# A nanobody against a DUF4840 protein

The starting design is a 118-residue nanobody (VHH) modelled on a hydrophobic stretch of a DUF4840 domain-containing protein from Chitinophagaceae. All structures and binding effects described here are computed, and none has been measured.

Target: MKKIILMCSVAMVALTAGCKKVKDLADISVDIPYTQQVTVPPVDGYTFGFPLPAGGVNLPFPAFAVPTNSKSYLDQYHTTSAKVRKVDLKGLTIQLTAPASQNFDFLDTVQLFIAAPSQPEVLVAYGYNIPKSQTIFVMTTNSDVNLKDYFLQDTMYFRTNMHVNAVPAPGAQMNIKSVFNLVANPLY

Starting design: QVQLVEYGGGSVQAGGYLRLSCVASGSTFGILVRGWYRQAPGKERELVASIWNNGYTYYADSVKGRFTISRDNAKNTVYLQMNSLKPEDTAVYYCAALQLSPGLTLYWGQGTQVTVSS

Backbone model:
Amino acid sequence: MKKIILMCSVAMVALTAGCKKVKDLADISVDIPYTQQVTVPPVDGYTFGFPLPAGGVNLPFPAFAVPTNSKSYLDQYHTTSAKVRKVDLKGLTIQLTAPASQNFDFLDTVQLFIAAPSQPEVLVAYGYNIPKSQTIFVMTTNSDVNLKDYFLQDTMYFRTNMHVNAVPAPGAQMNIKSVFNLVANPLY
Amino acid sequence: QVQLVEYGGGSVQAGGYLRLSCVASGSTFGILVRGWYRQAPGKERELVASIWNNGYTYYADSVKGRFTISRDNAKNTVYLQMNSLKPEDTAVYYCAALQLSPGLTLYWGQGTQVTVSS
């Protein structure tokens, strides 16, 4: 802090915008990956035990906890929560891993929401045009959402909402692979 | 855990009526659909009627126009009004529910006997 103030004070014959611009050049940007394995429990038959509505059905799955390990990451990159400027969801991929015959033909749309204990739920990723016969799907991320205050808590909660037109294979497994981009600045 | 208990079974003459009810208890959040199955002796269990939380209903062809499924969400109860009963409606009737929490689970009641005599 004293180094930043002293350097900006020495250059104050110049514009204050120049001191801020110099501080921004010290930004540190890191990608933080998470992987969550999800198993869909067995469902009886081809209709969840009941015929699906003609237009399919919306499945608002309950939230699950994802430890952030944010303190470990901040320590690793020699920064603090106060110096984090933003956190974006850079990428999100869902991958069906079992059984080998299962693909995304059953899935019409998917939405992913993130919450934290003191932060409201927010839509961060979605898929509305899911390719047929694929087992990997890269979701569209909402890059306008700054997730700093979500990431800096000990736990985030991921919640998916899926619209399905058919019953997936019993015991289907998938990975949810997310990449968060954290920008911190040691001079702030 | 969801627990389902059926009420209203019994014996009735052909052309009569019965109203079944199914009360859900326990952790009932996330129930997407409830319905009624029936199983006659020596036959496979068959779906009779169902009602989704969005109001979508299904009826087997054998009961259309005679049976009506309805619900009271405040009481966690689903009903089956069975009119113009026939001897072929004789079966054990089972309440069933599909819940999303944390995965998809299908729950069954213990069943209630319906007997329609000619």

Numbering runs sequentially along each chain, without an antibody scheme.

The nanobody gathers around F50 in a target loop, surrounding the ring with V33 of CDR1, framework L47, S50 of CDR2, and L98 and L106 of CDR3. Binder Y37 and W52 hydrogen-bond to the backbone of target G49 and P51, respectively. On one side, CDR2 covers target P51 to P53 and strand residue V57. On the other, CDR3 reaches target V43, F48 and L59 to F61.

Each mutant is made from the best design so far, called the baseline, and compared with it. Edited positions always belong to the binder.

## The core and the CDR3 loop

The first mutant combines W52E and L100W. Besides its backbone hydrogen bond, W52 lies against target L52, P53 and V57, while L100 in CDR3 covers target L59, P60 and F61. The pair is predicted to weaken binding, and the mutant cannot be placed reliably. Glutamate probably suits the nonpolar patch poorly, though the larger residue at 100 could also contribute.

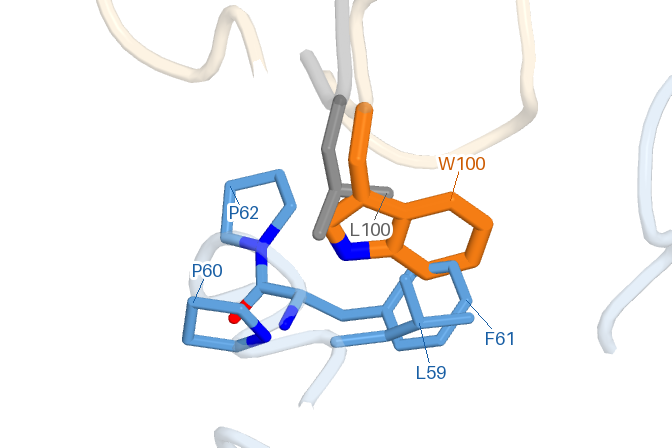
L100W overlaid on the baseline pose by target L59 to P62, with the old side chain gray, the new one orange and the target blue. Throughout, dashed lines are the polar contacts of just the one model drawn; the description keeps to bonds found in a majority of the models.

R34Y, A97G and G103P alter peripheral contacts: R34 in CDR1 and A97 in CDR3 graze target F50, and G103 in CDR3 brushes target P41. This mutant scores below the baseline in the prediction. Its pose is uncertain, so the contacts offer no explanation.

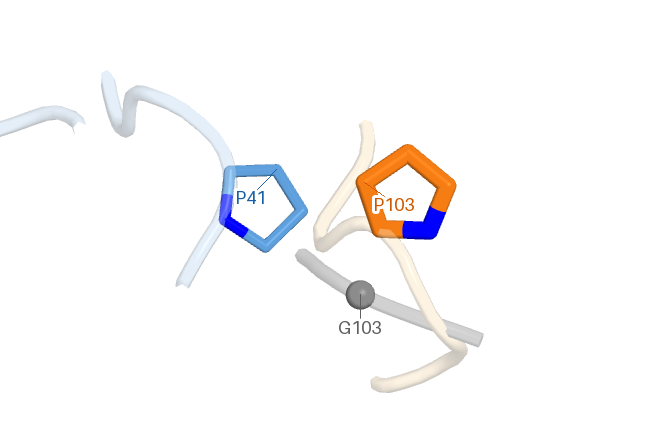
G103P overlaid on the baseline pose near target P41.

L104F and L106F turn two CDR3 leucines aromatic. L104 rests against target V43 and F48, and L106 against target F50. Predicted affinity is essentially unchanged, so the leucines stay. F104 adds target L59 and F61 to its contacts and F106 adds target G49. There seems to be room for the rings, but broader contact brings no net gain.

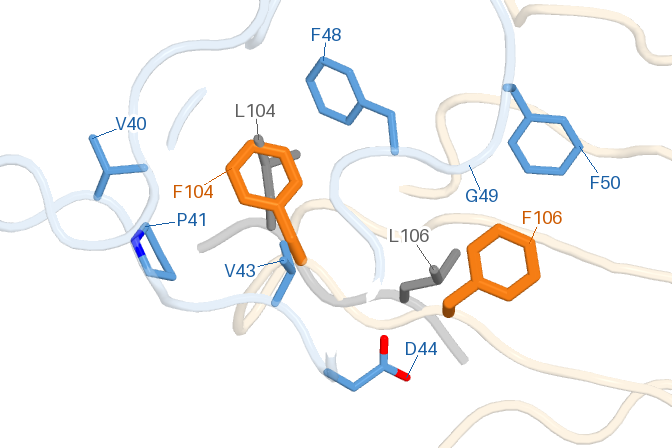
L104F and L106F among target V40, P41, V43, D44 and F48 to F50.

Next come T28I, at a CDR1 position with no persistent target contact, and P102Y, where the CDR3 proline skims target F61 and P62. Together they are expected to enhance affinity, and both enter the baseline. I28 stays clear of the target, while Y102 settles against target P62. Aromatic rings pair well with proline, making the tyrosine the likelier cause, although it is not tested alone.

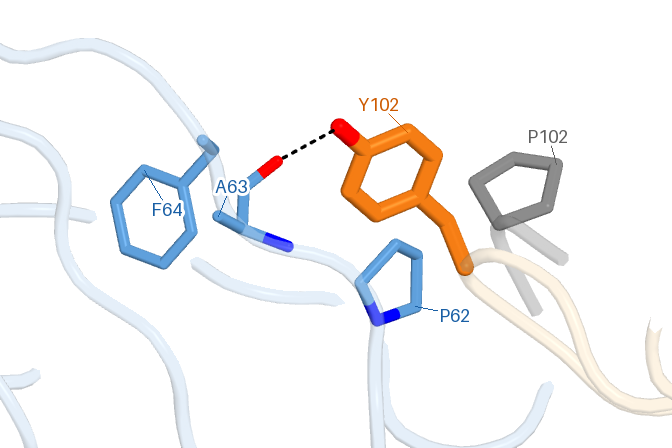
P102Y beside target P62, A63 and F64.

## Around the target's F50 to P53 loop

S50M and Y56H change CDR2, where S50 sits against target F50 and Y56 against target P53. The combination is predicted to destabilize the complex severely. No dependable pose emerges. Methionine may overfill the serine's space beside the target ring, but the histidine's share is unknown.

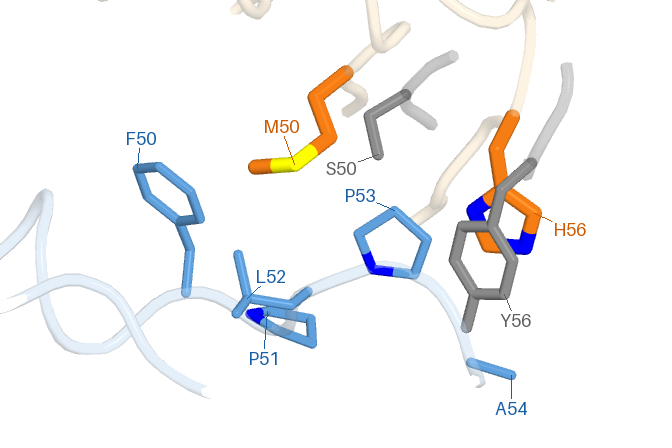
Y56H and S50M along target F50 to A54.

R34Y returns, now with Y102I. R34 is at the fringe of target F50, and Y102 leans on target P62. The change is computed to be unfavorable. Y34 remains as marginal as the arginine, whereas I102 leaves target P62 and only brushes target T39. Losing the ring against the proline is a plausible cause, though R34Y has now appeared in two lower-scoring mutants.

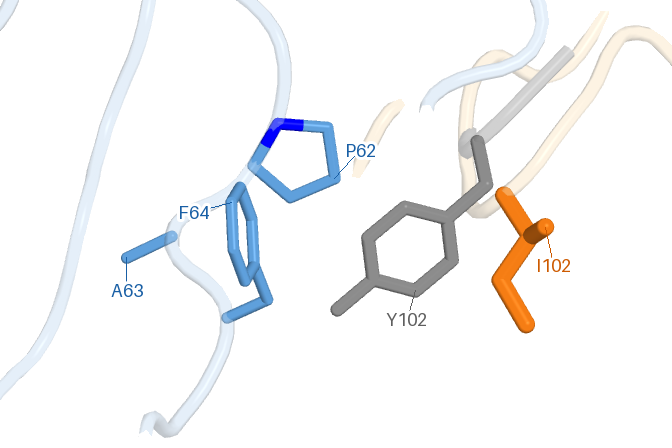
Y102I near target P62, A63 and F64.

L32T, V33F and N54M span CDR1 and CDR2. V33 presses against target F50, while L32 and N54 lightly touch target L59 and P53, respectively. A large reduction in affinity is expected, and the placement becomes unreliable. I suspect that phenylalanine at 33 crowds target F50, but the three edits cannot be separated.

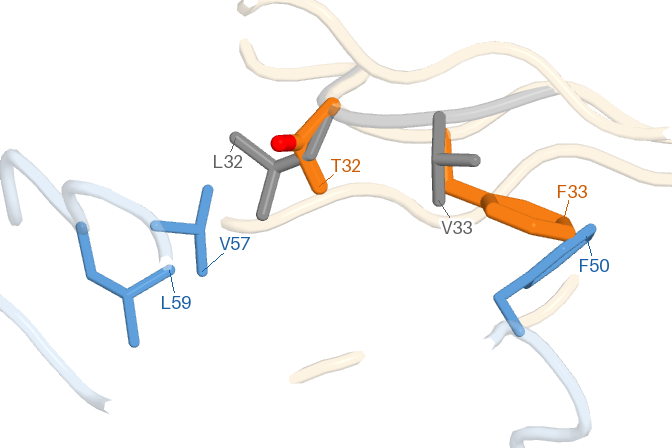
V33F and L32T overlaid on the baseline pose by target F50, V57 and L59.

The following mutant carries R34N, N54R and Y56F. R34 just reaches target F50, N54 just reaches target P53, and Y56 lies against that same proline. These edits are predicted to weaken binding. N34 stays marginal, R54 has no lasting contact, and F56 covers target L52 and P53. Framework R45 gains a hydrogen bond and side-chain contact with target Y46, but binder Y37 loses its bond to target G49. The binder may have shifted, trading a central anchor for a less useful contact at the rim.

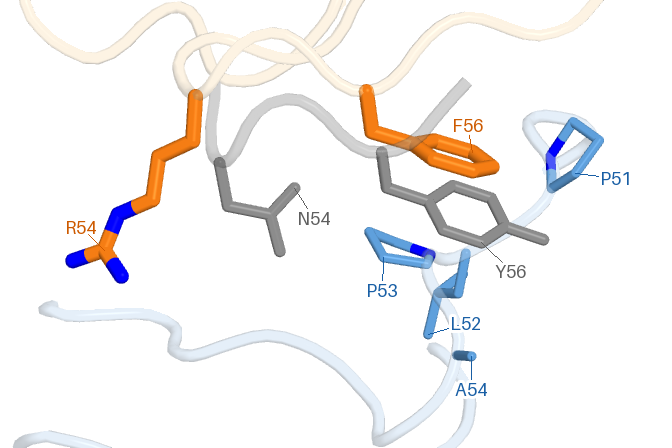
Y56F and N54R beside target P51 to A54.

Y58W, A96M and G103Y all add bulk. Y58 in CDR2 rests on target P51, while A96 and G103 in CDR3 skirt target F50 and P41, respectively. The mutant is computed to be strongly unfavorable and has no trustworthy pose. Crowding is possible at any of these sites, including position 96 at the base of CDR3.

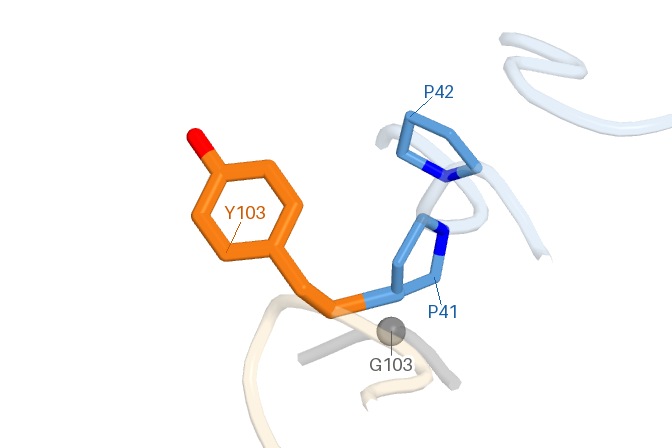
G103Y near target P41 and P42.

Y58M and A97F replace the tyrosine on target P51 and the alanine at the edge of target F50. The computed score is about level with the baseline, and neither edit is kept. M58 maintains the proline contact, F97 makes no steady contact, and binder W52 loses its hydrogen bond to target P51. Apparently 58 need not be aromatic, and that bond can be given up in this setting.

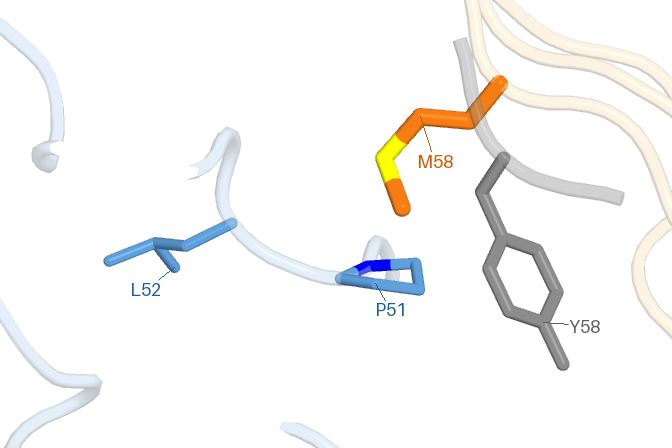
Y58M beside target P51 and L52.

## The CDR3 tip and the CDR2 face

F29S, N53D and G103P come together. Neither F29 in CDR1 nor N53 in CDR2 holds a target contact, and G103 glances off target P41. The trio is predicted to stabilize the complex, and all three edits are carried forward. S29 and D53 remain off the target, but P103 now sits against target P41. Neighboring Y102 gains contact with target F61 and a hydrogen bond to the backbone of target P62.

Proline restricts the backbone and may hold the tyrosine in a useful position. G103P scored lower earlier, with different companion edits and before Y102 was present, so any benefit appears to depend on context.

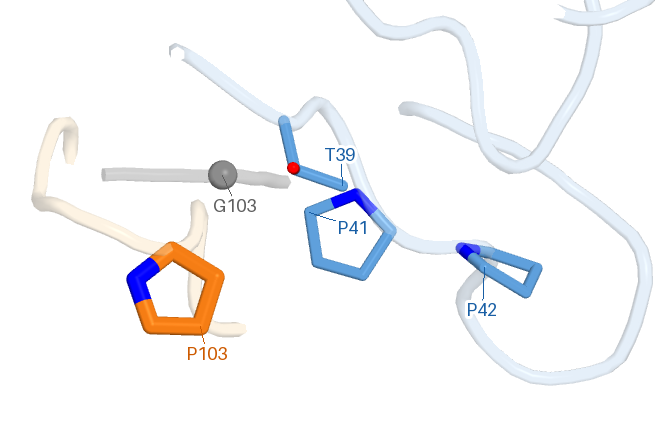
G103P beside target T39, P41 and P42.

S50W and L98M both act at the center, where S50 meets target F50 and L98 meets target F48 and F50. They are expected to reduce affinity sharply. W50 still contacts target F50, but M98 leaves both phenylalanines and merely grazes target T47. Binder Y37 and W52 lose their hydrogen bonds, L106 comes off target F50, and framework R45 and W108 pick up target Y46. It looks as though the tryptophan pushes the target loop out of its seat. That would fit the S50M mutant too, although neither edit at 50 is isolated.

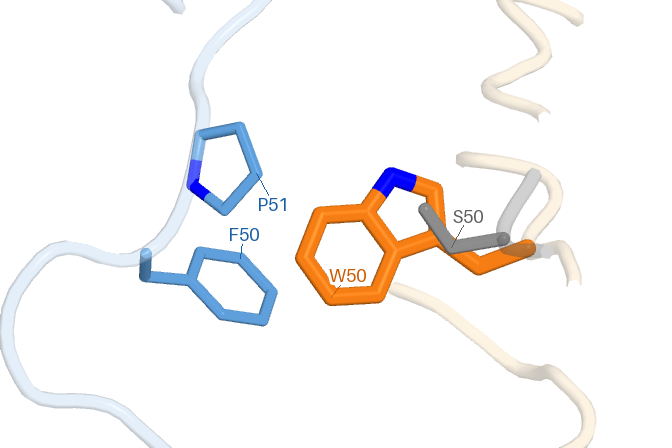
S50W by target F50 and P51.

L32I and Y56S follow. L32 lightly contacts target N58 and L59, and Y56 lies against target P53. This mutant scores above the baseline in the prediction and replaces it. I32 still brushes target L59, and S56 keeps the contact with target P53. A ring is evidently unnecessary at 56, but the contacts do not explain the gain.

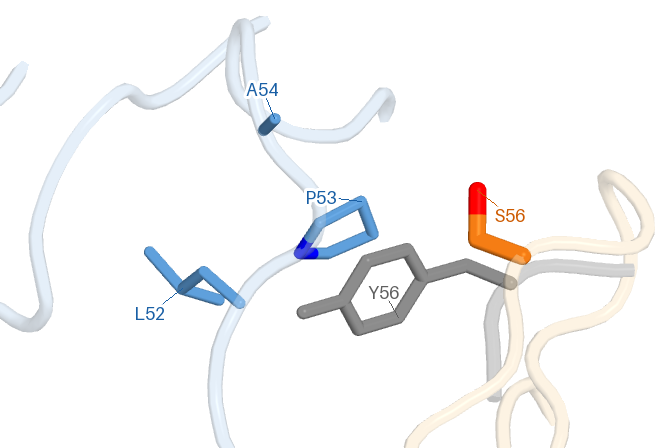
Y56S beside target L52, P53 and A54.

W52V is paired with A97Y. W52 bonds to the backbone of target P51 and covers target L52, P53 and V57, while A97 only borders target F50. The pair is predicted to weaken binding greatly, and no convincing pose remains. Valine can neither cover the same surface nor donate a side-chain hydrogen bond. Since a ring at 97 was tolerated in the A97F mutant, the lost tryptophan is the stronger suspect.

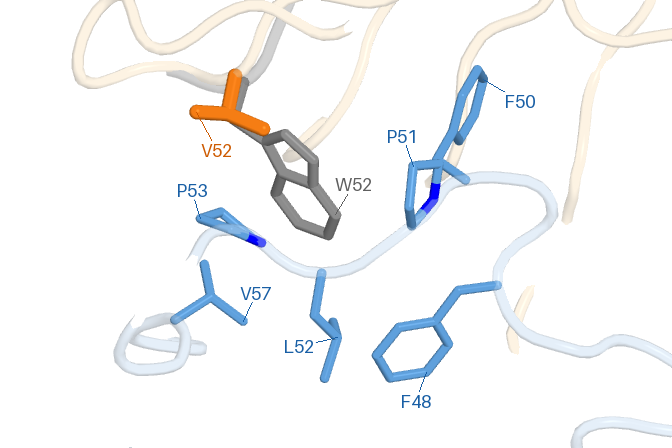
W52V overlaid on the baseline pose by target F48, F50 to P53 and V57.

Another mutant combines W52V with A96Y, removing the same tryptophan from target P51 to P53 and V57 and enlarging the other alanine bordering target F50. It too is computed to be highly unfavorable, with an unresolved placement. Every replacement of W52 accompanies a predicted loss, which suggests that its broad nonpolar face matters. Bulk at 96 may add to the cost, as in the A96M mutant.

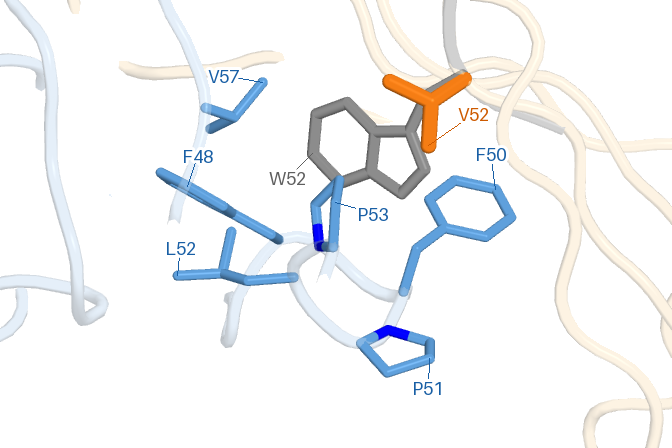
W52V, from the mutant with A96Y, overlaid on the baseline pose by target F48, F50 to P53 and V57.

N54D, S56G and Y102P touch both flanks. N54 skims target P53 and S56 rests against it, while Y102 spans target F61, P62 and F64 and bonds to the backbone of target P62. The edits are predicted to destabilize the complex substantially. D54 makes faint contacts with target P53, G56 and V57. Binder G56 scarcely reaches target P53, and P102 retains only a light touch on target P62. Losing the tyrosine's contacts probably explains much of the drop, in line with the other mutants at 102, though the CDR2 edits may contribute.

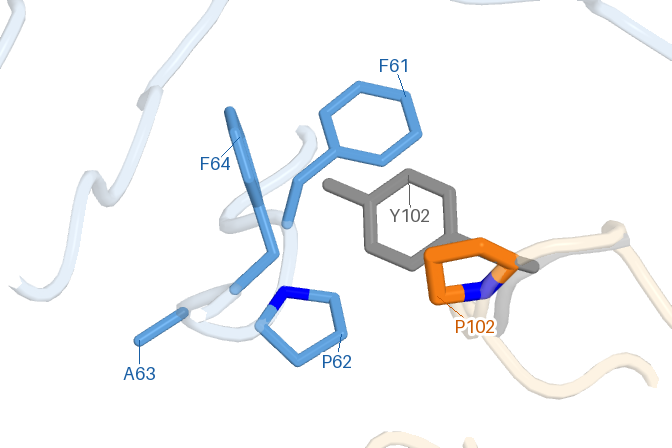
Y102P beside target F61 to F64.

## The resulting complex

The best design is the baseline formed with L32I and Y56S, which also carries T28I, F29S, N53D, P102Y and G103P. Its predicted score is far above the starting design's, though confidence in the modelled interface is only moderate.

Final design: QVQLVEYGGGSVQAGGYLRLSCVASGSISGIIVRGWYRQAPGKERELVASIWDNGSTYYADSVKGRFTISRDNAKNTVYLQMNSLKPEDTAVYYCAALQLSYPLTLYWGQGTQVTVSS

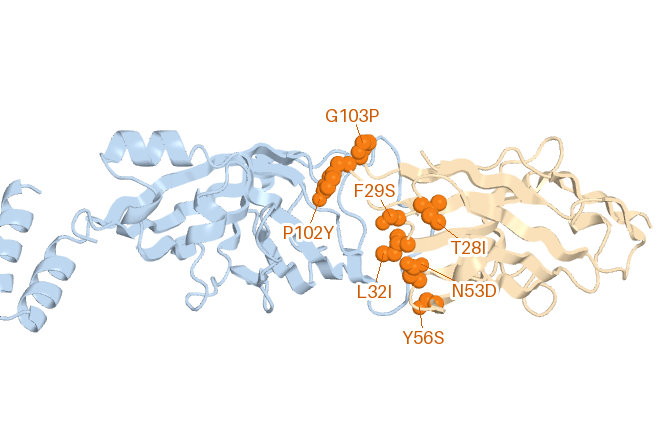
The whole final complex, with the target pale blue, the binder pale orange and side chains that differ from the start shown as orange spheres.

## What this target wants

The predictions favor a snug, largely nonpolar seat for target F50, formed by binder V33, L47, L98 and L106, with a small serine at 50. Binder Y37 and W52 supply hydrogen bonds to the target loop's backbone, and W52 also provides a broad aromatic face for target L52, P53 and V57. Serine suffices at binder 56, and tyrosine or methionine can cover target P51 from 58.

Along CDR3, the models favor hydrophobic residues at 100 and 104 for target F48 and L59 to F61. They also favor tyrosine at 102 against target F61, P62 and F64, with proline at 103 against target P41. Phenylalanines at 104 and 106 offer no computed advantage over leucines.

The predictions argue against replacing W52 or Y102 and against adding bulk at 50, and more tentatively against bulk at 33 or 96 or replacing R34. Because every mutant combines edits, these preferences remain inferences, firmest where several mutants agree.